Q: Which surface does the binder, a nanobody, cover on its target, universal stress protein F from Alphaproteobacteria?

The target is: MYKCVLLPLDLNESSTWEKALTAARDICQSSDGTLHVMTVLPDYGMTIVGQYFPEGAEGDALEAALAELKKITAAHVGTEVALEHIVVQGTIHDQILAAAERIDTDLIVMAARRPGFADFLLGDTAYKVVRRYSHSVMIVRA

The starting nanobody is: DVQLQASGGGSVQAGGSLRLSCVASQNDVKFFGMGWYRQVPGSQRERVALIIFSMIKYAGSVEGRFTISRDNAKNSIYLQMNNLKPEDSAVYYCRAMSDHEYWGQGTQVTVSS

The two are predicted to dock like this:
Amino acid sequence: MYKCVLLPLDLNESSTWEKALTAARDICQSSDGTLHVMTVLPDYGMTIVGQYFPEGAEGDALEAALAELKKITAAHVGTEVALEHIVVQGTIHDQILAAAERIDTDLIVMAARRPGFADFLLGDTAYKVVRRYSHSVMIVRA
Amino acid sequence: DVQLQASGGGSVQAGGSLRLSCVASQNDVKFFGMGWYRQVPGSQRERVALIIFSMIKYAGSVEGRFTISRDNAKNSIYLQMNNLKPEDSAVYYCRAMSDHEYWGQGTQVTVSS
Repeated sequence: MYKCVLLPLDLNESSTWEKALTAARDICQSSDGTLHVMTVLPDYGMTIVGQYFPEGAEGDALEAALAELKKITAAHVGTEVALEHIVVQGTIHDQILAAAERIDTDLIVMAARRPGFADFLLGDTAYKVVRRYSHSVMIVRA
Repeated sequence: DVQLQASGGGSVQAGGSLRLSCVASQNDVKFFGMGWYRQVPGSQRERVALIIFSMIKYAGSVEGRFTISRDNAKNSIYLQMNNLKPEDSAVYYCRAMSDHEYWGQGTQVTVSS
């Protein structure tokens, strides 16, 4: 059923996405779909002192993020699932929605950290994606 | 709110060693990257050594002589500088990356011939 699955990861919180990655992998394997794994880095912009900042500092972070995504998917996703990697900069929920539109995603799989037993609220990013995305979203609680 | 405190600079003879330390004022902020840059007056800051996620990267001029390390429990990074040369003289700045970018005030390293 799902042919284009988008899975955003927070590379800084490995314990929060492992279940979501497994679920997305299994869905793509079952449906013969493509898994797009993405991460969003902050965009700090150029500062006034940027005339003294090294060129390429932004490129190093993008390079490191792509390498980390590939390392994660090599460890957790078999070679029988079609796989793509996406690294972008900006506001997390906006970039997720933009990527989903660009690649014509039919399912976004997201991890959500549960705050506690008495509070089942979605995290800010997941909430904003669910509200604005017009197709299916799967929330995987850790 | 988050402040980076760099230390360990000083004066040494060429061939000597120094160890720089950079400690974040708060240990509850998780940085996806931290590193060292250096600057001489009138020049742009140049990258010396970075740890971003699991990637470690050095400037070519320091590779094999400098070693960056990180202690996530203390939210700190270190730079072991061996076989120092006069061209290593600079102000060394630490950098930390999260939702925001943070810079330390710098620590002076002076290597005399």

A: It covers a helix face where alanines lie among acidic residues, along with neighbouring loops bearing prolines and aromatic rings. All structures and binding changes here are computed predictions, not observations. Numbering runs sequentially along each chain, without an antibody scheme. Mutations are always in the binder, and each candidate is compared with the baseline, the best design so far.

Q: If we make p.Met55Gln and p.Glu101Phe, do we lose predicted affinity?

A: No, we are predicted to gain it, and both join the baseline. In CDR2, Met55 lies against target Glu63 and Ala64; Gln55 meets target Ala64 and Ala67 and hydrogen-bonds to Glu68. In CDR3, Phe101 replaces an acid against target Tyr44, plausibly suiting that ring better. Either mutation could be responsible.

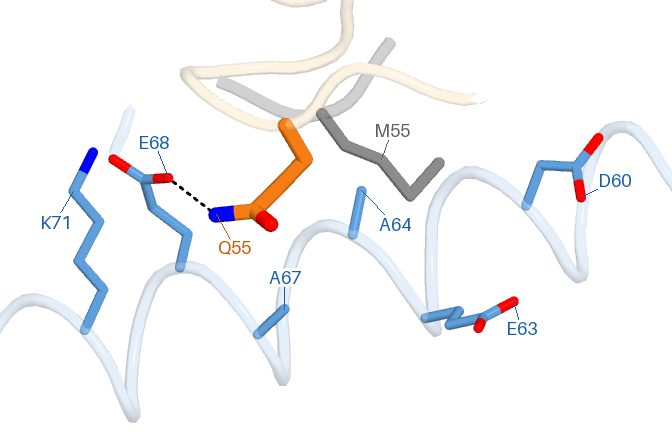
The p.Met55Gln site near target Ala64, Ala67 and Glu68, with the old side chain gray, the new one orange and target residues blue. The close-ups each come from a single predicted structure, whose polar contacts are dashed; some don't hold up in repeat predictions, and the text doesn't count them.

Q: Does the candidate with p.Phe32Thr and p.Phe101Leu retain, exceed or fall short of the baseline's modelled binding?

A: It falls short in the model. In CDR1, Phe32 rests on target Pro42 and Tyr44, whereas the smaller threonine only grazes target Asn12. Binder Leu101 still reaches target Tyr44, so lost CDR1 packing is a plausible cause.

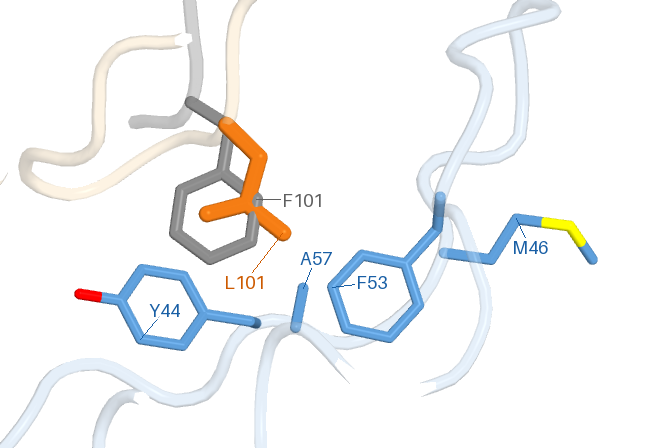
The p.Phe101Leu site with target Tyr44, Met46, Phe53 and Ala57.

Q: Does p.Phe53Tyr with p.Phe101Leu outperform the baseline?

A: No, they are predicted to bind alike, so the baseline stays. In CDR2, Tyr53 keeps phenylalanine's contacts with target Leu11, Ala65 and Glu68 but drops Ala64. Binder Leu101 keeps target Tyr44 and adds target Phe53. Both mutations appear to preserve nonpolar packing.

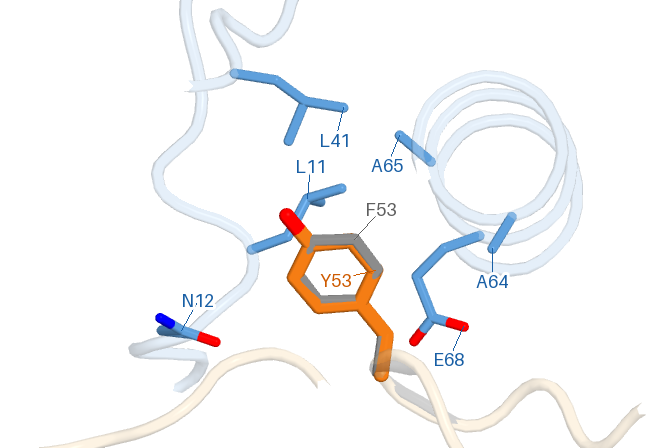
The p.Phe53Tyr site with target Leu11, Ala64, Ala65 and Glu68.

Q: In what direction, if any, would p.His100Gly and p.Phe101Glu move computed binding?

A: Sharply downward, by prediction. Binder position 100 in CDR3 only brushes target Tyr44 with either residue. Binder Glu101 still touches that tyrosine, but putting a charge against the ring probably carries a cost for shedding water. Glycine may also loosen the loop.

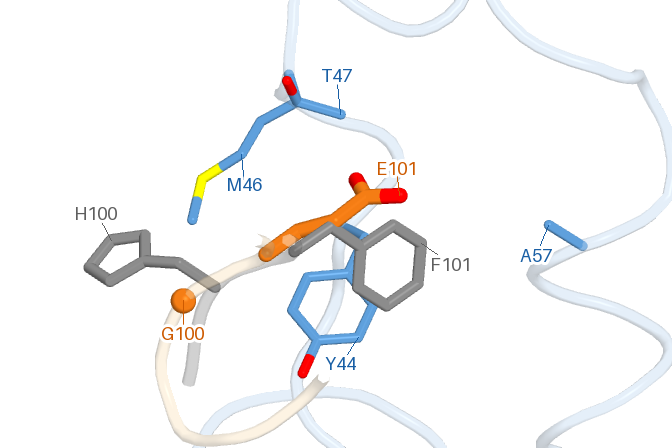
The p.His100Gly and p.Phe101Glu sites with target Tyr44, Met46 and Thr47.

Q: Would p.Ile52Val and p.Phe53Arg cost us predicted affinity?

A: Yes, predicted affinity falls steeply. In the baseline's CDR2, Ile52 covers target Asp60, Ala61 and Ala64, while Phe53 fits against target Leu11 and the helix. Shortening one and charging the other may spoil that fit, but the candidate has no reliable modelled placement to show it.

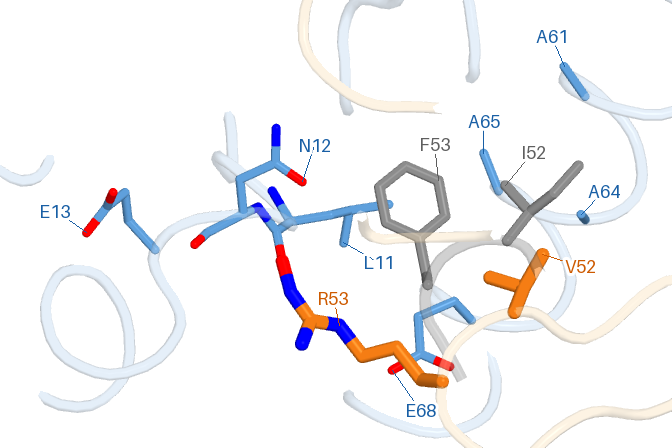
The p.Ile52Val and p.Phe53Arg sites with target Leu11, Ala61, Ala64 and Ala65.

Q: With p.Gln55Leu and p.Phe101Ser, is the baseline matched, exceeded or missed?

A: Predicted binding falls far short. Leucine cannot make binder Gln55's hydrogen bond to target Glu68, and serine offers target Tyr44 much less surface than phenylalanine. The new contacts are unknown because the complex is too uncertain.

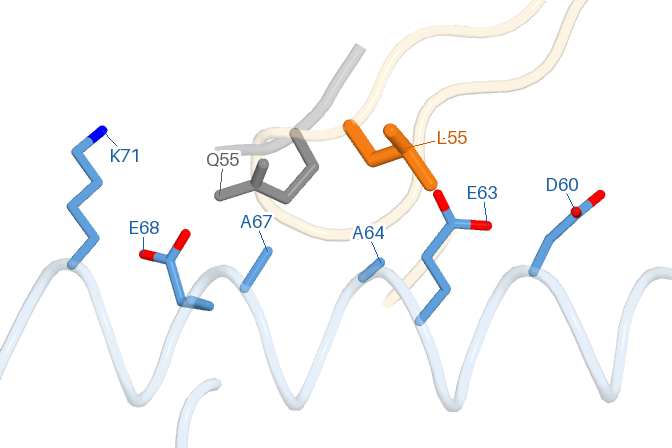
The p.Gln55Leu site with target Ala64, Ala67 and Glu68.

Q: Does the candidate with p.Gln55Met and p.Phe101Asp beat the baseline?

A: No, it is expected to bind less well. Binder Met55 returns to target Glu63 and Ala64, giving up the Glu68 hydrogen bond. Binder Asp101 puts an acid in place of the ring against target Tyr44. Together they roughly restore the starting chemistry.

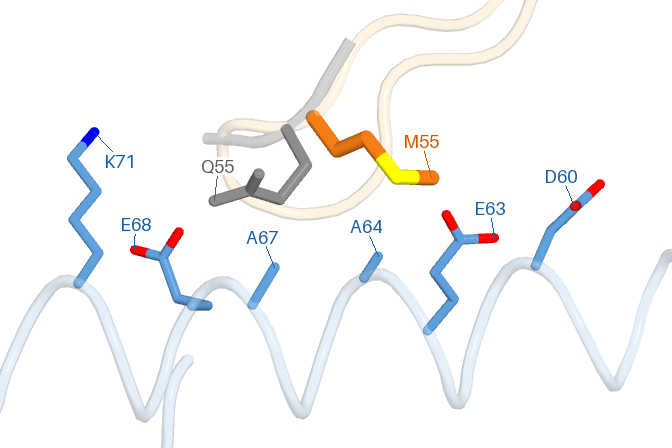
The p.Gln55Met site with target Glu63, Ala64 and Glu68.

Q: Which way, if any, do p.Lys30Arg and p.Phe101Glu shift modelled binding?

A: Far downward in the model. In CDR1, Arg30 keeps lysine's hydrogen bond to the target Asn12 backbone and its salt bridge to Glu13, but approaches the like-charged target Arg113. Binder Glu101 again sets an acid against target Tyr44. Both may contribute.

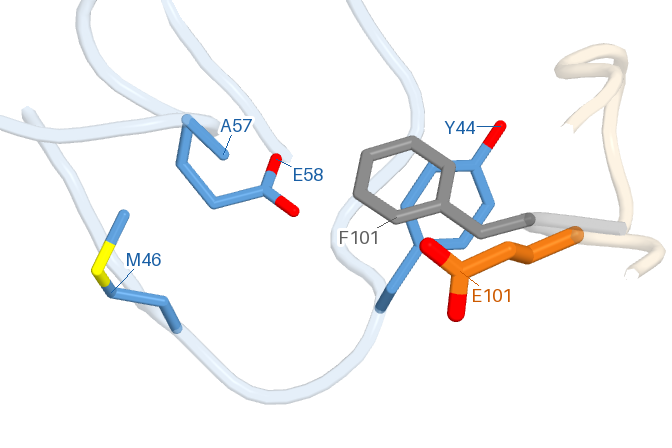
The p.Phe101Glu site with target Tyr44, Ala57 and Glu58.

Q: If we make p.Phe32Tyr and p.Ser54Gln, does expected affinity drop?

A: Yes, a large drop is predicted. In CDR2, Ser54 hydrogen-bonds to target Glu68 and Lys71, an arrangement the longer glutamine may not fit. Tyrosine adds a hydroxyl to the binder ring lying on target Pro42 and Tyr44. Without a dependable structure, the cause stays open.

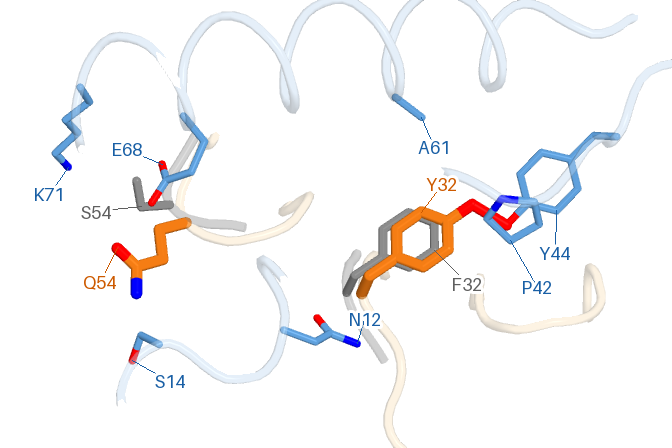
The p.Phe32Tyr and p.Ser54Gln sites with target Pro42, Tyr44, Glu68 and Lys71.

Q: Does p.Phe32Gln with p.Arg95Phe match, exceed or trail the baseline?

A: It exceeds it in predicted binding, and both mutations carry forward. Binder Gln32 keeps target Pro42 and trades packing against Tyr44 for a hydrogen bond. In CDR3, Arg95 only skims target Phe53 and Ala57, whereas Phe95 sits on target Pro54, which binder Phe101 now also reaches. Aromatic rings often pair well with proline. These gains may outweigh binder Ser98's lost backbone hydrogen bond to target Tyr44.

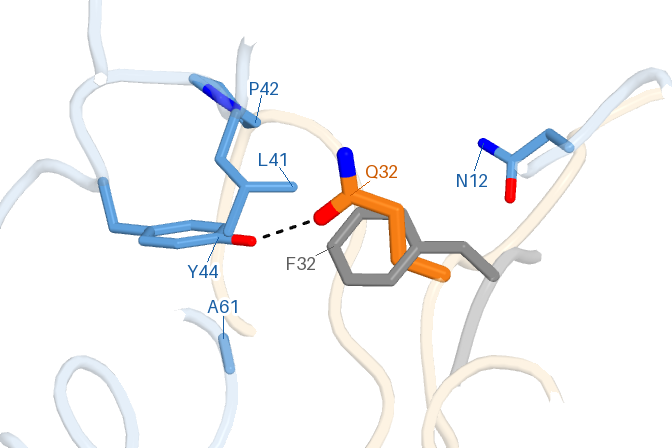
The p.Phe32Gln site with target Pro42 and Tyr44.

Q: Do p.Phe95Arg and p.Phe101Asp improve on this baseline?

A: No, predicted binding is far weaker. They remove both CDR3 rings from target Pro54, including the one that also meets target Tyr44, Phe53 and Ala57. Swapping that nonpolar cluster for charges probably hurts, although the resulting arrangement is unresolved.

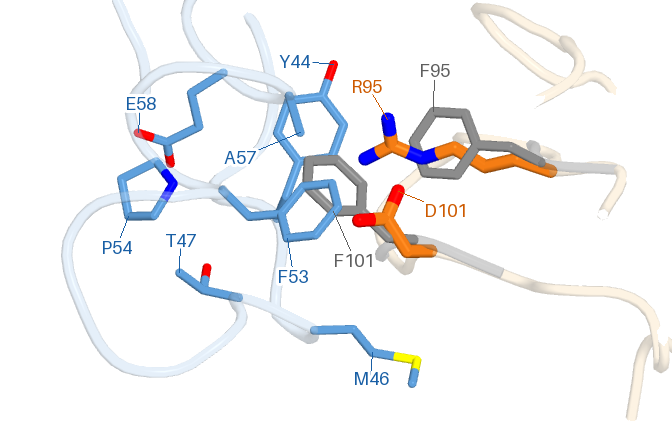
The p.Phe95Arg and p.Phe101Asp sites with target Tyr44, Phe53, Pro54 and Ala57.

Q: Where, if anywhere, do p.Phe31Tyr and p.Phe53Leu take computed binding?

A: Steeply downward, as computed. In CDR1, Phe31 hardly reaches target Asn12, and Tyr31 has no consistent contact. Binder Leu53 keeps target Leu11, Ala64 and Ala65 but loses Leu41 and Glu68, suggesting that it fills this site less fully than a ring.

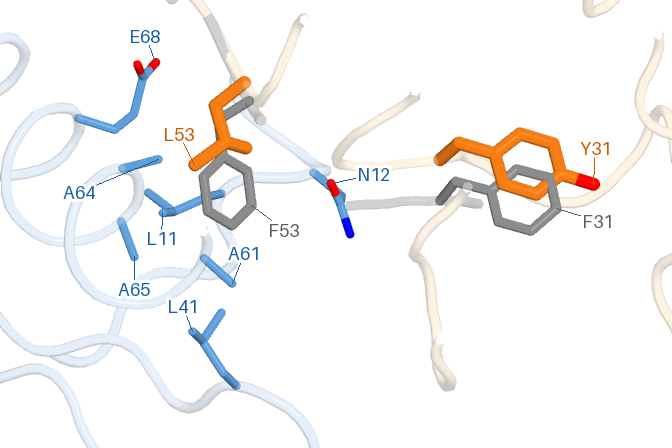
The p.Phe31Tyr and p.Phe53Leu sites with target Leu11, Asn12, Leu41 and Glu68.

Q: Do we lose predicted affinity with p.Phe53Tyr and p.Ser98Gly?

A: No, predicted affinity rises, and this becomes the baseline. Binder Tyr53 holds target Leu11, Ala65 and Glu68 while shedding Leu41 and Ala64. In CDR3, position 98 stays at the fringe of target Pro42 and Tyr44. Glycine might let the loop settle, since binder Met97 gains target Ala57, but the contacts do not clearly explain the improvement.

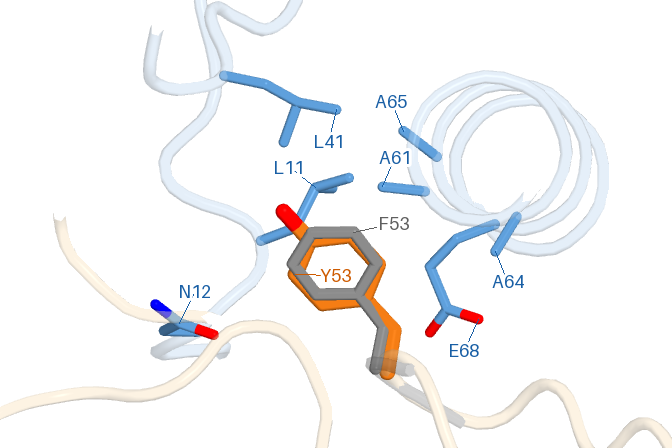
The p.Phe53Tyr site with target Leu11, Leu41, Ala65 and Glu68.

Q: Does the candidate with p.Ile52Tyr and p.Asp99Trp equal, surpass or fall short of the baseline?

A: Its modelled binding falls far short. Binder Tyr52 touches target Asp60, Ala61 and Ala64, as isoleucine does, and Trp99 in CDR3 presses on target Pro42, which aspartate scarcely reaches. Binder Phe101 loses target Pro54, so the added bulk may shift the interface, though that is only a partial explanation.

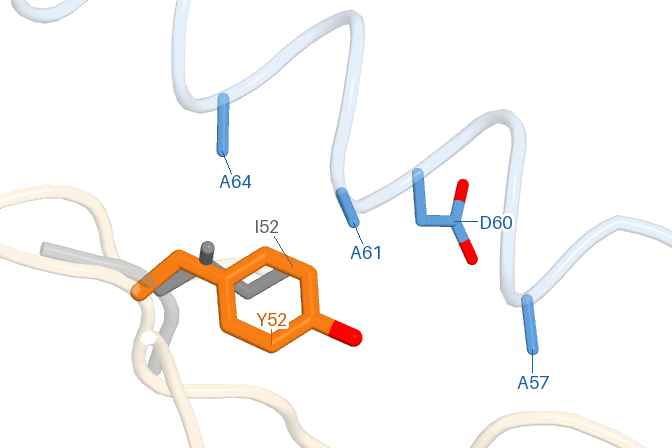
The p.Ile52Tyr site with target Asp60, Ala61 and Ala64.

Q: Does p.Gln32Phe with p.Gln55Leu outperform the baseline?

A: No, it is predicted to underperform. Binder Phe32 lies against target Pro42, Tyr44 and Ala61, and binder Leu55 against target Glu63 and Ala64. The glutamines' hydrogen bonds to target Tyr44 and Glu68 disappear, as does binder Ser54's to target Lys71. The new packing apparently fails to compensate.

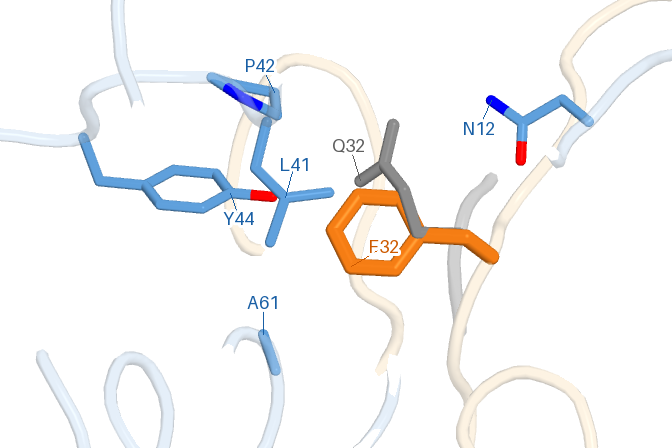
The p.Gln32Phe site with target Pro42, Tyr44 and Ala61.

Q: In what direction, if any, would p.Phe95Tyr and p.Gly98Arg move expected binding?

A: A long way downward, by prediction. Binder Tyr95 leaves target Pro54 and merely brushes Ala57, perhaps because its hydroxyl fits poorly. Binder Arg98, like glycine, makes little contact with target Pro42 and Tyr44, but could alter the loop's shape.

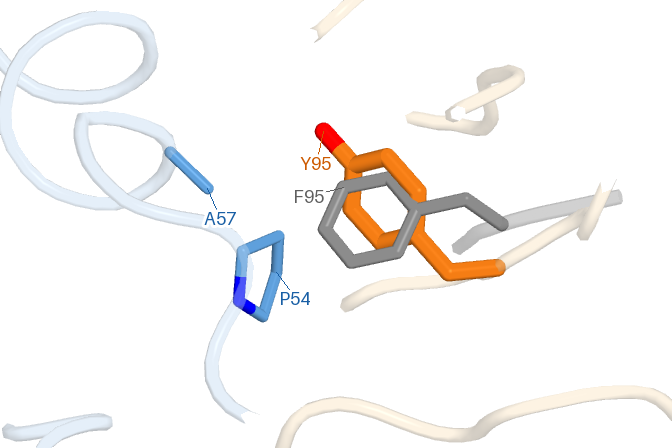
The p.Phe95Tyr site with target Pro54 and Ala57.

Q: If we make p.Gln55Leu and p.His100Gly, does modelled affinity suffer?

A: No, modelled affinity is about the same, and the baseline stands. Binder Leu55 exchanges target Ala67 and the Glu68 hydrogen bond for contact with Glu63. Binder position 100 remains marginal to target Tyr44 and Thr47. That bond thus looks dispensable, and the earlier losses involving these mutations may owe more to their partners.

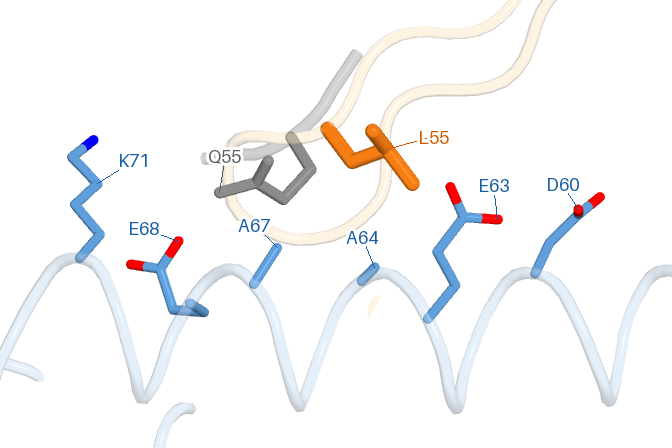
The p.Gln55Leu site with target Glu63, Ala64, Ala67 and Glu68.

Q: Does p.Tyr53Lys with p.Phe101Leu retain, exceed or fall short of the baseline's predicted binding?

A: It is predicted to fall far short, with no trustworthy placement on the target. Lysine replaces the ring against target Leu11, Ala65 and Glu68, and leucine the ring against target Tyr44, Phe53, Pro54 and Ala57. Binder Leu101 is tolerated in an earlier candidate, making lysine the likelier cause.

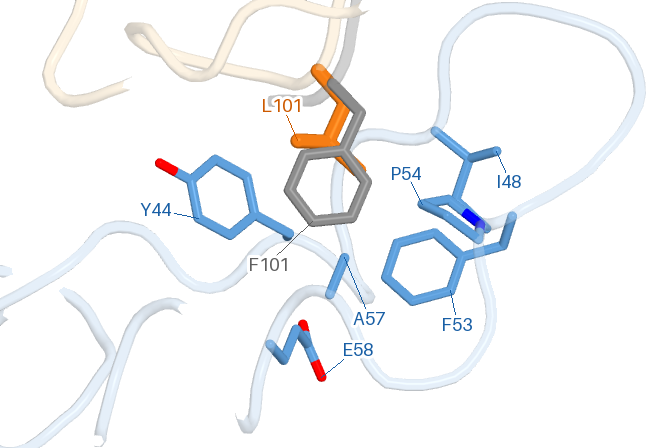
The p.Phe101Leu site with target Tyr44, Phe53, Pro54 and Ala57.

Q: Which design is best overall?

A: The one carrying p.Phe32Gln, p.Phe53Tyr, p.Met55Gln, p.Arg95Phe, p.Ser98Gly and p.Glu101Phe. It is predicted to bind far better than the start, with a confidently modelled interface.

Its sequence is: DVQLQASGGGSVQAGGSLRLSCVASQNDVKFQGMGWYRQVPGSQRERVALIIYSQIKYAGSVEGRFTISRDNAKNSIYLQMNNLKPEDSAVYYCFAMGDHFYWGQGTQVTVSS

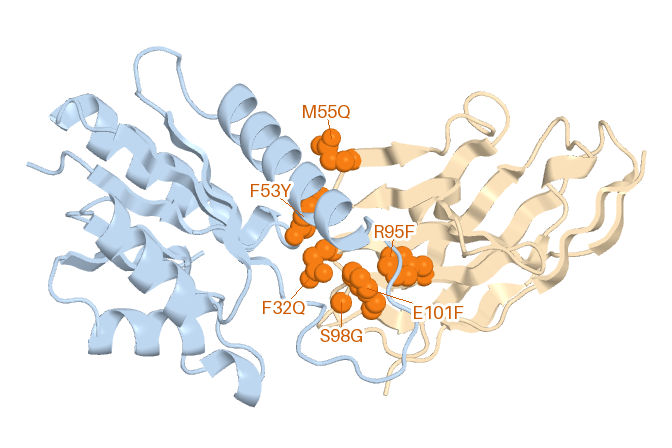
The whole final complex, with the target pale blue, the binder pale orange and side chains that differ from the start as orange spheres.

Q: What does this target want from a binder?

A: The mutations come in pairs, so individual preferences are inferences. Against the target loop around Tyr44 and Pro54, the predictions favor phenylalanines at binder positions 95 and 101, a hydrogen-bonding glutamine at 32 and a small residue at 98.

Along the target helix, they favor isoleucine at binder position 52, an aromatic ring at 53 reaching target Leu11, and serine at binder 54 for target Glu68 and Lys71. Binder position 55 accepts glutamine and appears to tolerate leucine. Binder Lys30, Arg47 and Lys57 supply salt bridges to the target acids Glu13, Asp60 and Glu63.

The predictions argue against acids at binder position 101, positive charges or leucine at 53, and arginine or tyrosine at 95. They also disfavor the candidates that resize position 52 or add bulk at 54, 98 or 99.